# Nanobody substitutions at a surface of MoeB

The target is the molybdopterin biosynthesis protein MoeB from Gimesia, or possibly one domain of it. Its site combines helices, strands and loops, offering a nanobody both hydrophobic side chains and backbone groups.

Target sequence: MQTISTTELRGKMQRNEKGILVNTLTQDEFEKAHIPNSLNIPEQQDDFVSQVEQAAGSKELPVIVYCASQECGSSEQAAQKLEQAGFSNVYDYEGGANSWSEAGEQLVAGA

Starting nanobody: QVQLQESGGGLVQAGGSLRLSCAASGSISRFVLMGWYRQAPGKEREFVAGITFTGNTEYADSVKGRFTISRDNAKNTVYLQMNSLKPEDTAVYYCAVAEHADYWRGFSDPSIYDYWGQGTQVTVSS

In silico complex, binder last:
């Protein structure tokens, strides 16, 4: 499992690199604030891995998971589940939505 | 090969309602994003509403509170319930679908969509 910094995530977006960005929080928390263009797939749901595979279309597409902050553990647990299921390009954005906002980037609200 | 088949358009008086449907058929298995766009004569195509396969939605400001997007994943079908229609809603409505999402293009970027329908006319008379 690899981690990714705010600077690295910003760079991937600026270069239009292929991949998906997955918010692992509950729907209620996602609706309050999330990084633009995130998909909400809560880590605790039973079909988490299958939903991520459906969203990515393969196990080889880069998947970046995140949650609220560095103290939030659901993104690390999500990354571990995906790697155990055979995903080959998983990144944990440990700083989460909080680090994104602190770096001056915009969070959005809504479903 | 994917084909999108829109239905439900037509002529309606201002204040009325219409429900658009768009069913996807062909050999593909999934759509991560489904959405509706519209284009009035002489204008550029504009985003109306979008929905992810997990149910997250986005709406253009001009339709919020009046339009509701939904989808049936088992049928690969997206719907647009249009209430409180205004003459300004008169346009050809296109459905669009994408097999994947990415983190630099949202619902309102038409280049993310892989397939587009042929459109259905909605005309709202005063």

Every structure described here, like every gain, loss or tie, is a computational estimate rather than a measurement. Numbering is sequential along each chain and follows no antibody scheme.

Of the nanobody's binding loops, CDR1 starts against target Gln54 and Ala55, CDR2 near target Phe30, Leu39, Gln51 and Ala111, and CDR3 around target Asn16 to Leu21. All substitutions are in the binder. Each step is compared with the parent sequence, the best design so far, and only improvements are carried forward.

## Step 1: glycine in place of Val32, leucine in place of Gly106

What happens when CDR1 loses a side chain and CDR3 acquires one?

Prediction: A large loss. In the parent, Val32 rests on target Ala55 and Gly106 grazes target Asn37. The variant cannot be placed reliably, and neither substitution can be blamed alone.

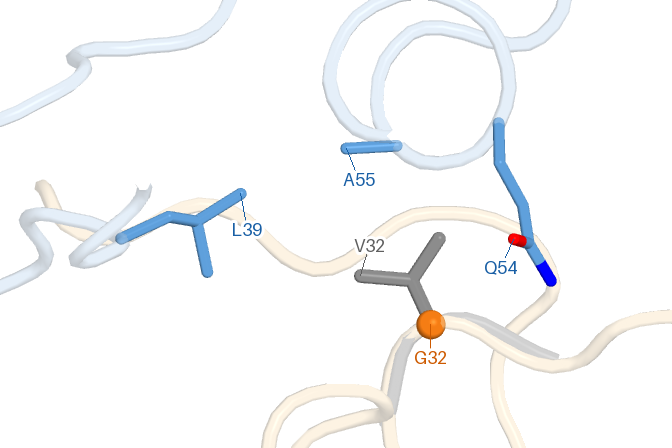
Glycine in place of Val32, overlaid on the parent's pose near target Leu39, Gln54 and Ala55, with the old side chain gray, the new residue orange and the target blue. These views use one predicted model apiece and draw its polar contacts as dashes; the discussion ignores those that don't recur across predictions.

## Step 2: threonine in place of Asp102

How does a neutral, branched residue fare at this CDR3 position?

Prediction: It scores below the parent. Asp102 only brushes target Gly19 and Asn37, and the threonine variant has no dependable binding geometry. Such faint contacts do not explain the loss.

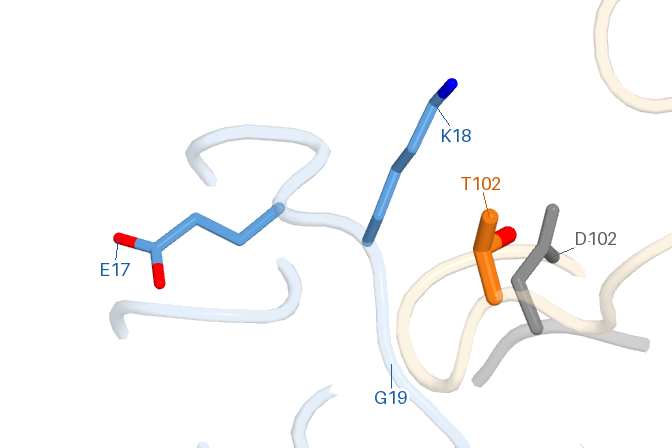
Threonine in place of Asp102, near target Glu17, Lys18 and Gly19.

## Step 3: aspartate in place of Asn56, glutamate in place of Asp102

What follows from a new acid in CDR2 and a longer one in CDR3?

Prediction: Computed affinity decreases. Binder Asn56 lies against target Phe30 and Ala111, while Asp102 skims target Gly19 and Asn37. The new contacts are uncertain. A charge may suit the aromatic neighbour poorly, but that substitution is not tested alone.

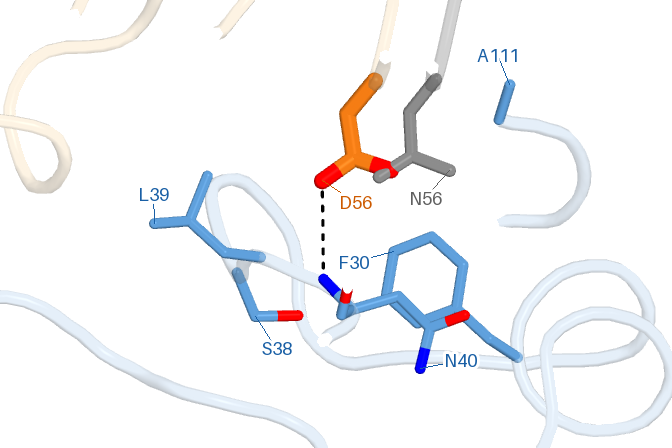
Aspartate in place of Asn56, near target Phe30, Leu39 and Ala111.

## Step 4: lysine in place of Arg105

Does the kind of positive side chain matter here in CDR3?

Prediction: The lysine variant is expected to bind more weakly. Arg105 has only a glancing contact with target Asn37, and the variant's placement is unresolved. Both residues are positive, so charge alone seems not to account for the preference.

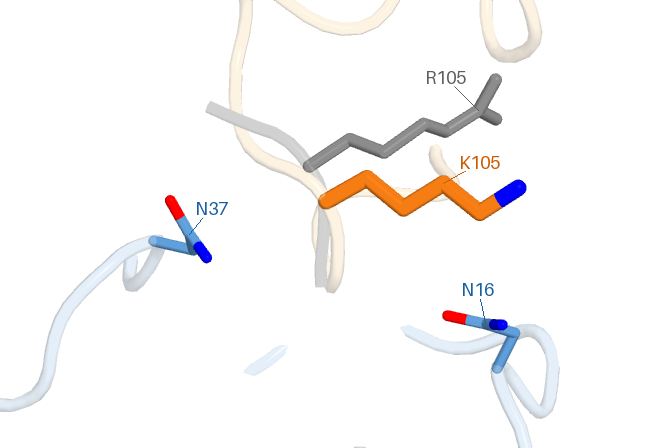
Lysine in place of Arg105, beside target Asn16 and Asn37.

## Step 5: tyrosine in place of Phe53

What does a hydroxyl on this CDR2 ring do?

Prediction: It brings a loss. Phe53 sits against the target helix at Gln51, Gln54 and Ala55, whereas tyrosine yields no trustworthy arrangement. The hydroxyl may lack room or a hydrogen-bond partner.

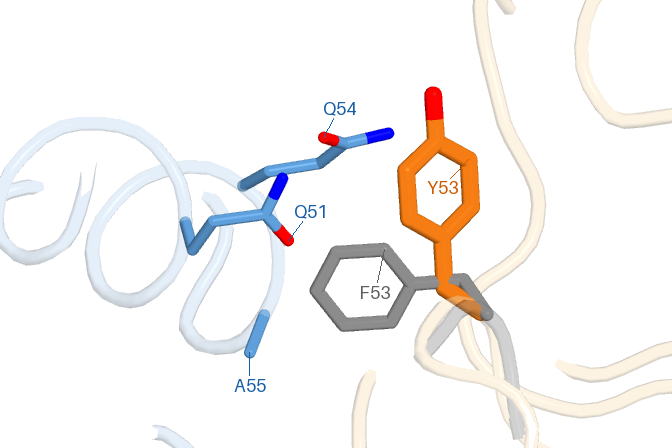
Tyrosine in place of Phe53, overlaid on the parent's pose beside target Gln51, Gln54 and Ala55.

## Step 6: isoleucine in place of Val32, arginine in place of Thr54

How do larger residues in both CDR1 and CDR2 compare?

Prediction: The pair scores far below the parent. Val32 meets target Ala55, and Thr54 lightly touches target Asn40, Ile41 and Gln51. No clear binding mode emerges for the variant. Crowding is plausible at either position.

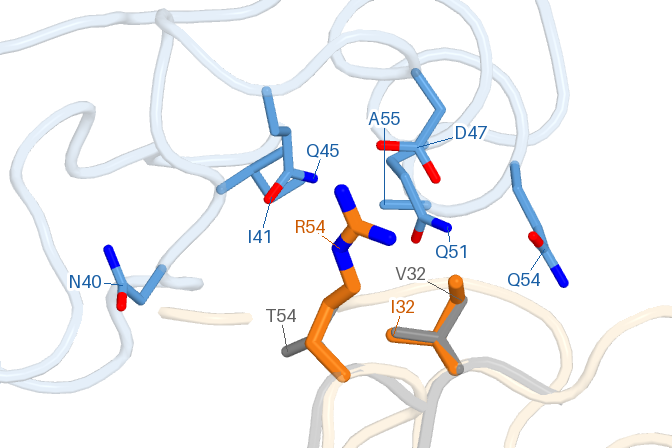
Arginine in place of Thr54 and isoleucine in place of Val32, overlaid on the parent's pose near target Asn40, Ile41, Gln51 and Ala55.

## Step 7: glutamine in place of Asp102, serine in place of Arg105

What if two charged CDR3 residues become neutral?

Prediction: Modelled affinity decreases. Both original residues graze target Asn37, and Asp102 also approaches target Gly19. With the variant's position in doubt, the contacts offer no explanation.

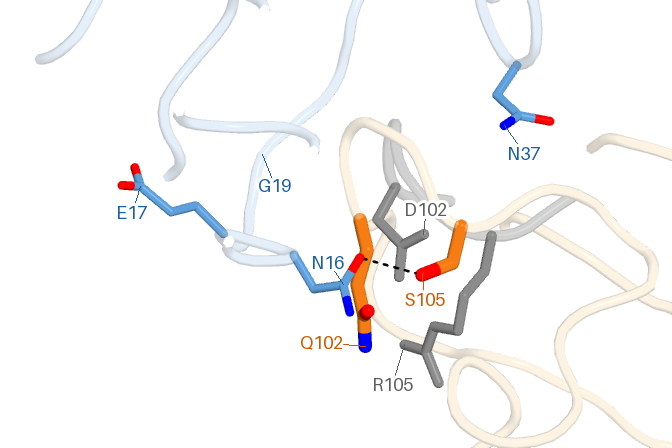
Glutamine in place of Asp102 and serine in place of Arg105, near target Asn16, Gly19 and Asn37.

## Step 8: tyrosine in place of Glu58

What comes of exchanging a CDR2 acid for an aromatic residue?

Prediction: A gain, and Tyr58 joins the parent sequence. Glu58 makes no lasting contact, while tyrosine just reaches target His34, Ser38 and Ala111. Elsewhere, binder Val32 now meets target Leu39, and binder Phe107 meets target Asn37. The benefit may come partly from better seating of the whole nanobody.

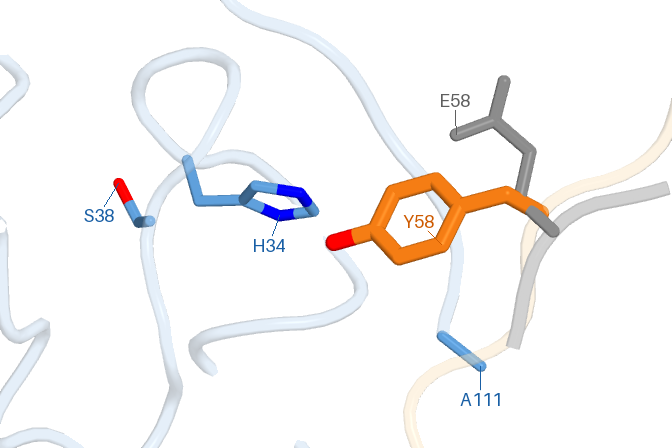
Tyrosine in place of Glu58, near target His34, Ser38 and Ala111.

## Step 9: glutamate in place of Gly106

How does CDR3 respond to an extra acid?

Prediction: Essentially no change, so glycine stays. Either residue merely brushes target Asn37, suggesting room for glutamate at the interface edge. Binder Tyr103 loses contact with target Ile64 at no evident cost.

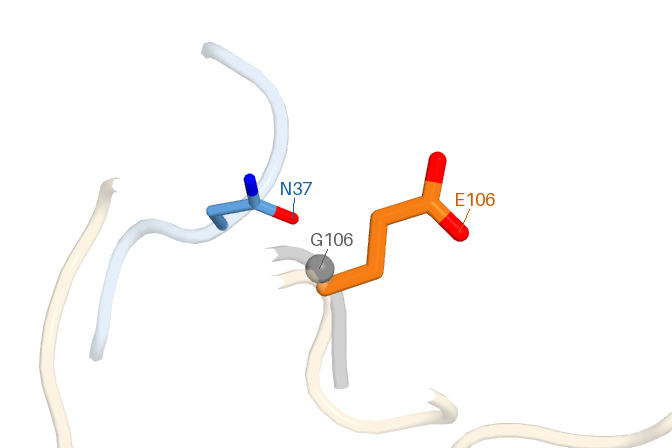
Glutamate in place of Gly106, beside target Asn37.

## Step 10: methionine in place of Thr54

Does a long, nonpolar side chain suit this part of CDR2?

Prediction: The variant is expected to bind far more weakly. Threonine sits lightly against target Asn40, Ile41 and Gln51, while methionine leaves the complex poorly defined. Its length or its lack of a hydroxyl could be responsible.

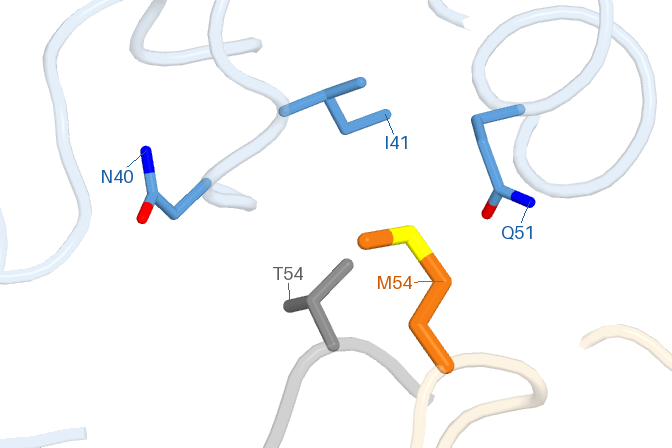
Methionine in place of Thr54, near target Asn40, Ile41 and Gln51.

## Step 11: isoleucine in place of Ala101

What does more hydrophobic bulk do at this CDR3 position?

Prediction: It scores about level with the parent, which keeps alanine. Both residues lean on target Leu39. Binder Val32 loses target Leu39 and binder Tyr103 loses target Lys18, perhaps offsetting any benefit from the larger side chain.

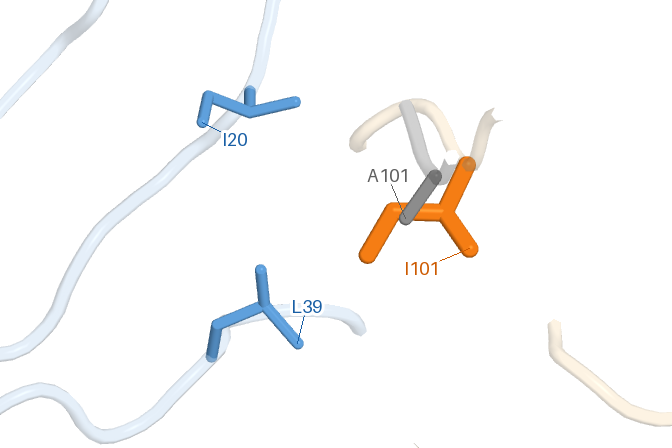
Isoleucine in place of Ala101, beside target Ile20 and Leu39.

## Step 12: phenylalanine in place of Tyr58

What happens if this CDR2 ring has no hydroxyl?

Prediction: Computed affinity decreases. Tyr58 skims target His34, Ser38 and Ala111, and the phenylalanine variant has no reliable placement. Since only the hydroxyl differs, a polar interaction probably contributes to tyrosine's advantage.

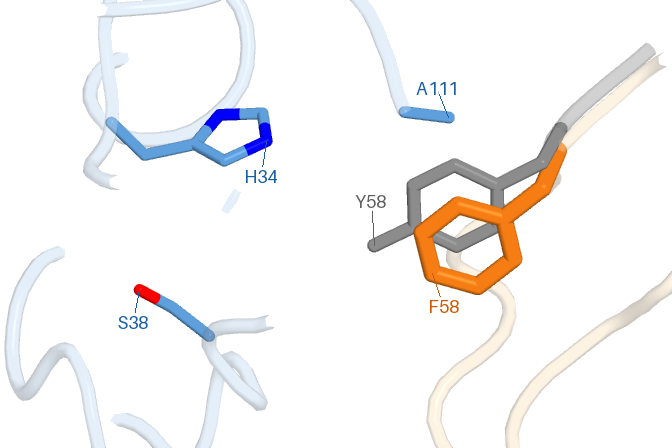
Phenylalanine in place of Tyr58, near target His34, Ser38 and Ala111.

## Step 13: valine in place of Thr54

How does a nonpolar residue of threonine's shape fare in CDR2?

Prediction: It produces a large loss. Threonine's light contacts with target Asn40, Ile41 and Gln51 give way to an uncertain complex. Valine is nearly the same size, which points to the missing hydroxyl, a group that methionine and arginine also lack.

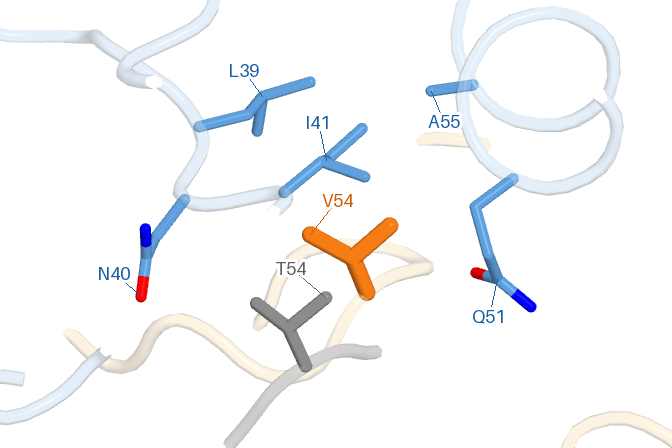
Valine in place of Thr54, near target Asn40, Ile41 and Gln51.

## Step 14: threonine in place of Tyr103, phenylalanine in place of Trp104

What if two neighbouring CDR3 aromatics give way to smaller residues?

Prediction: A large gain, and both enter the parent sequence. Before, binder Tyr103 lies against target Lys12, Met13, Glu17 to Leu21 and Ile64, with hydrogen bonds to target Glu17, Gly19 and Asn37. Binder Trp104 reaches only target Asn16 and Glu17.

Afterwards, Phe104 takes over much of tyrosine's patch, nestling among target Leu9, Lys12, Met13, Asn16 to Gly19 and Ile64. Thr103 keeps the backbone pairing with target Gly19, rests on target Ile20, Leu21 and Asn37, and hydrogen-bonds to the backbone of the latter two. Binder Tyr58 and His100 gain hydrogen bonds to the backbone of target Ser38 and Gln54, respectively, while binder Val32 trades target Leu39 for Gln54.

A nonpolar ring plausibly suits the leucine, methionine and isoleucine lining, leaving threonine to satisfy backbone groups. Neither substitution can be credited separately.

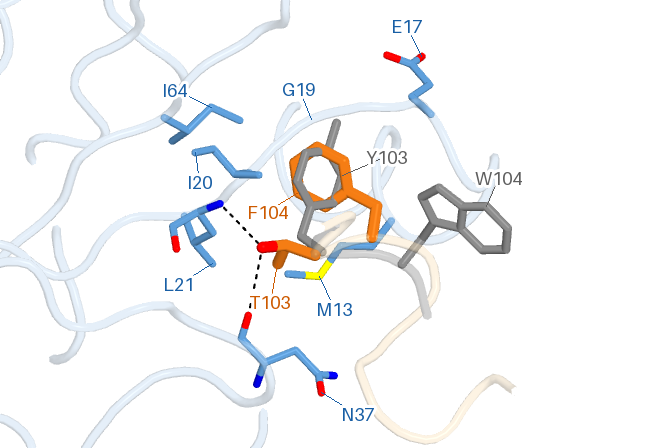
Threonine in place of Tyr103 and phenylalanine in place of Trp104, among target Met13, Gly19, Leu21, Asn37 and Ile64.

## Step 15: serine in place of His100, aspartate in place of Arg105

How do a smaller residue and a reversed charge affect CDR3?

Prediction: Modelled affinity decreases sharply. His100 bonds to the backbone of target Gln54 and covers target Ala56 and Gly57, which serine hardly reaches. Asp105 keeps arginine's contact with target Asn16 and adds a hydrogen bond. Although binder Asp102 gains a salt bridge to target Lys18, binder Ala101 loses target Leu39, and binder Phe107 loses its hydrogen bond to target Asn37. Histidine's removal may matter, but it is not isolated.

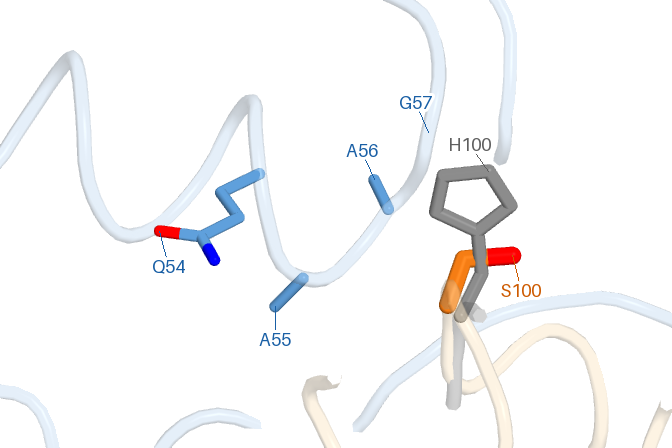
Serine in place of His100, beside target Gln54 to Gly57.

## Step 16: glutamate in place of Phe104

What does an acid do where this CDR3 ring sits?

Prediction: It scores far below the parent. Phe104's neighbours include target Leu9, Met13 and Ile64, and the glutamate variant finds no convincing fit. Losing the ring and burying a charge in that hydrophobic patch would probably both be costly.

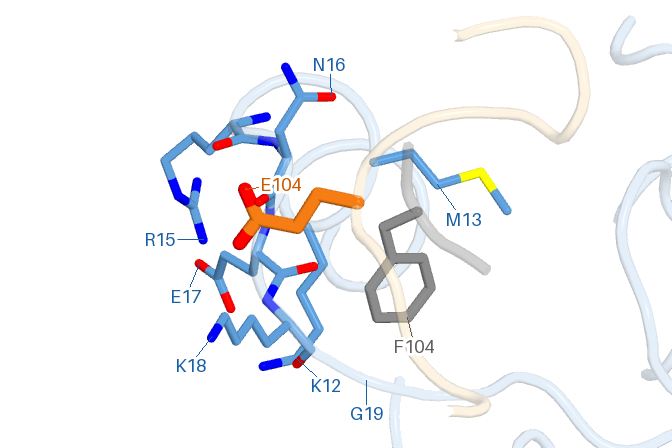
Glutamate in place of Phe104, overlaid on the parent's pose near target Lys12, Met13 and Lys18.

## Step 17: leucine in place of Asp102, glycine in place of Arg105

What if these CDR3 charges become a hydrophobic residue and a flexible one?

Prediction: The result is a large loss. Where aspartate only grazes target Glu17 to Ile20, leucine pairs its backbone with target Gly19 and rests on target Ile20. Glycine exchanges arginine's packing against target Asn16 for backbone hydrogen bonds to target Asn16 and Asn37. However, binder Val32, Phe53 and Thr54 lose interactions with target Gln54, Gln51 and Asn40, respectively. The new CDR3 contacts may come at the other loops' expense.

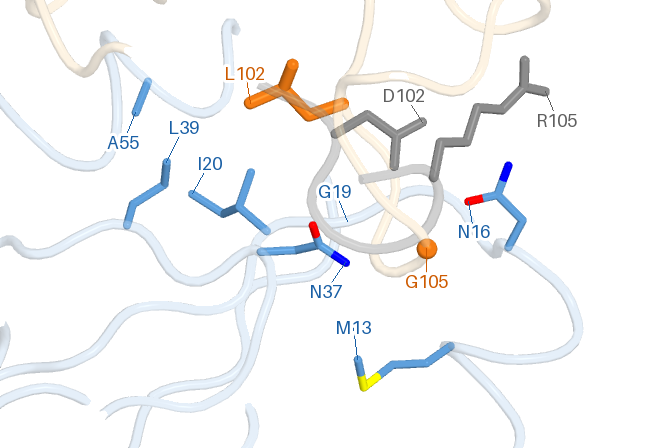
Leucine in place of Asp102 and glycine in place of Arg105, near target Asn16, Gly19, Ile20 and Asn37.

## Step 18: tyrosine in place of Val32

How does an aromatic ring fare at this CDR1 position?

Prediction: The variant is expected to bind much more weakly. Tyrosine retains valine's contacts with target Gln54 and Ala55 and adds target Leu39, which binder Thr103 also gains and binder Thr52 loses. Hydrogen bonds from binder Thr54 to target Asn40 and from binder Phe107 to target Asn37 disappear. The ring may push the neighbouring loops out of position.

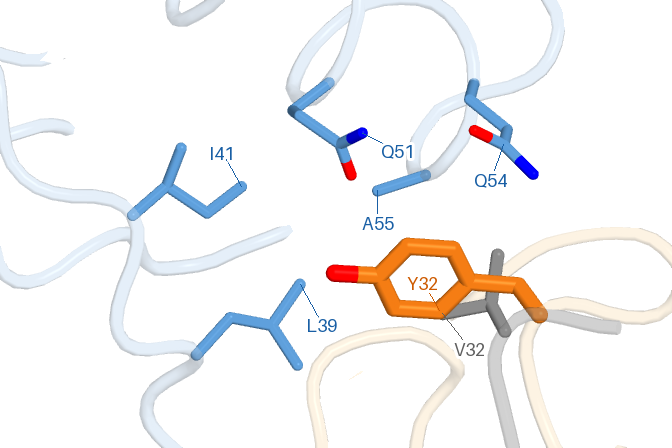
Tyrosine in place of Val32, near target Leu39, Gln54 and Ala55.

## Step 19: leucine in place of Met34

What follows from exchanging one hydrophobic CDR1 residue for another?

Prediction: Computed affinity increases, and leucine is kept. Neither residue makes steady contact with the target. The backbone of binder Arg30 gains a hydrogen bond to target Gln54, while binder Arg105 leaves target Asn16. The effect seems indirect, perhaps through the packing that supports CDR1.

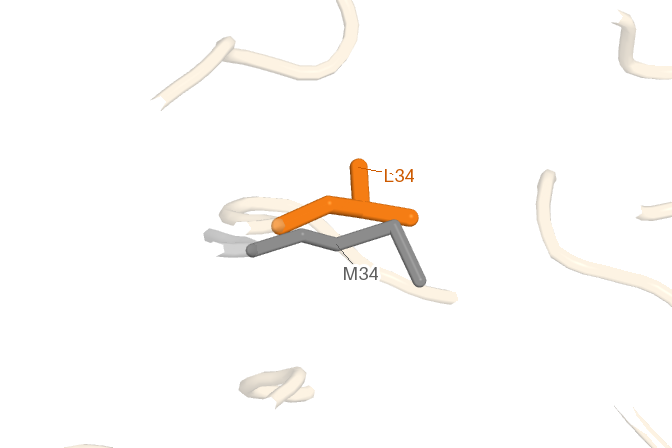
Leucine in place of Met34, with no target residue near enough to draw.

## The resulting design

The best design comes from step 19 and scores far above the start. It carries Leu34, Tyr58, Thr103 and Phe104, and its interface is predicted with confidence.

Final sequence: QVQLQESGGGLVQAGGSLRLSCAASGSISRFVLLGWYRQAPGKEREFVAGITFTGNTYYADSVKGRFTISRDNAKNTVYLQMNSLKPEDTAVYYCAVAEHADTFRGFSDPSIYDYWGQGTQVTVSS

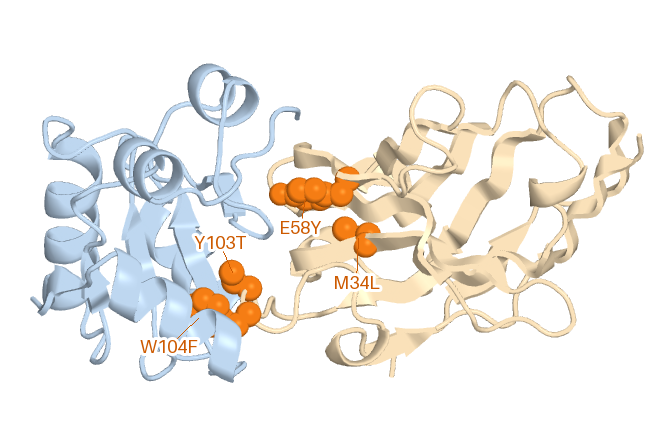
The whole final complex, with the target pale blue, the binder pale orange and side chains that differ from the start as orange spheres.

## What does this target want from a binder?

The predictions favor a CDR3 with a nonpolar ring at 104, against target Leu9, Met13 and Ile64, paired with a small hydrogen-bonding threonine at 103. Binder His100 and Phe107 extend the interface toward target Gln54 and Asn37.

In CDR2, they favor hydroxyls at binder Thr54 and Tyr58, which in the final model bond to the backbone of target Asn40 and Ser38, and a plain phenyl ring at 53. In CDR1, they favor compact valine at 32 and leucine at 34, away from the target.

They disfavor an acid at binder position 104, a bulky ring at 32, an added hydroxyl at 53 and a missing one at 54 or 58. They also favor keeping binder Asp102 and Arg105, since every variant that alters either scores lower, although their own contacts do not show why.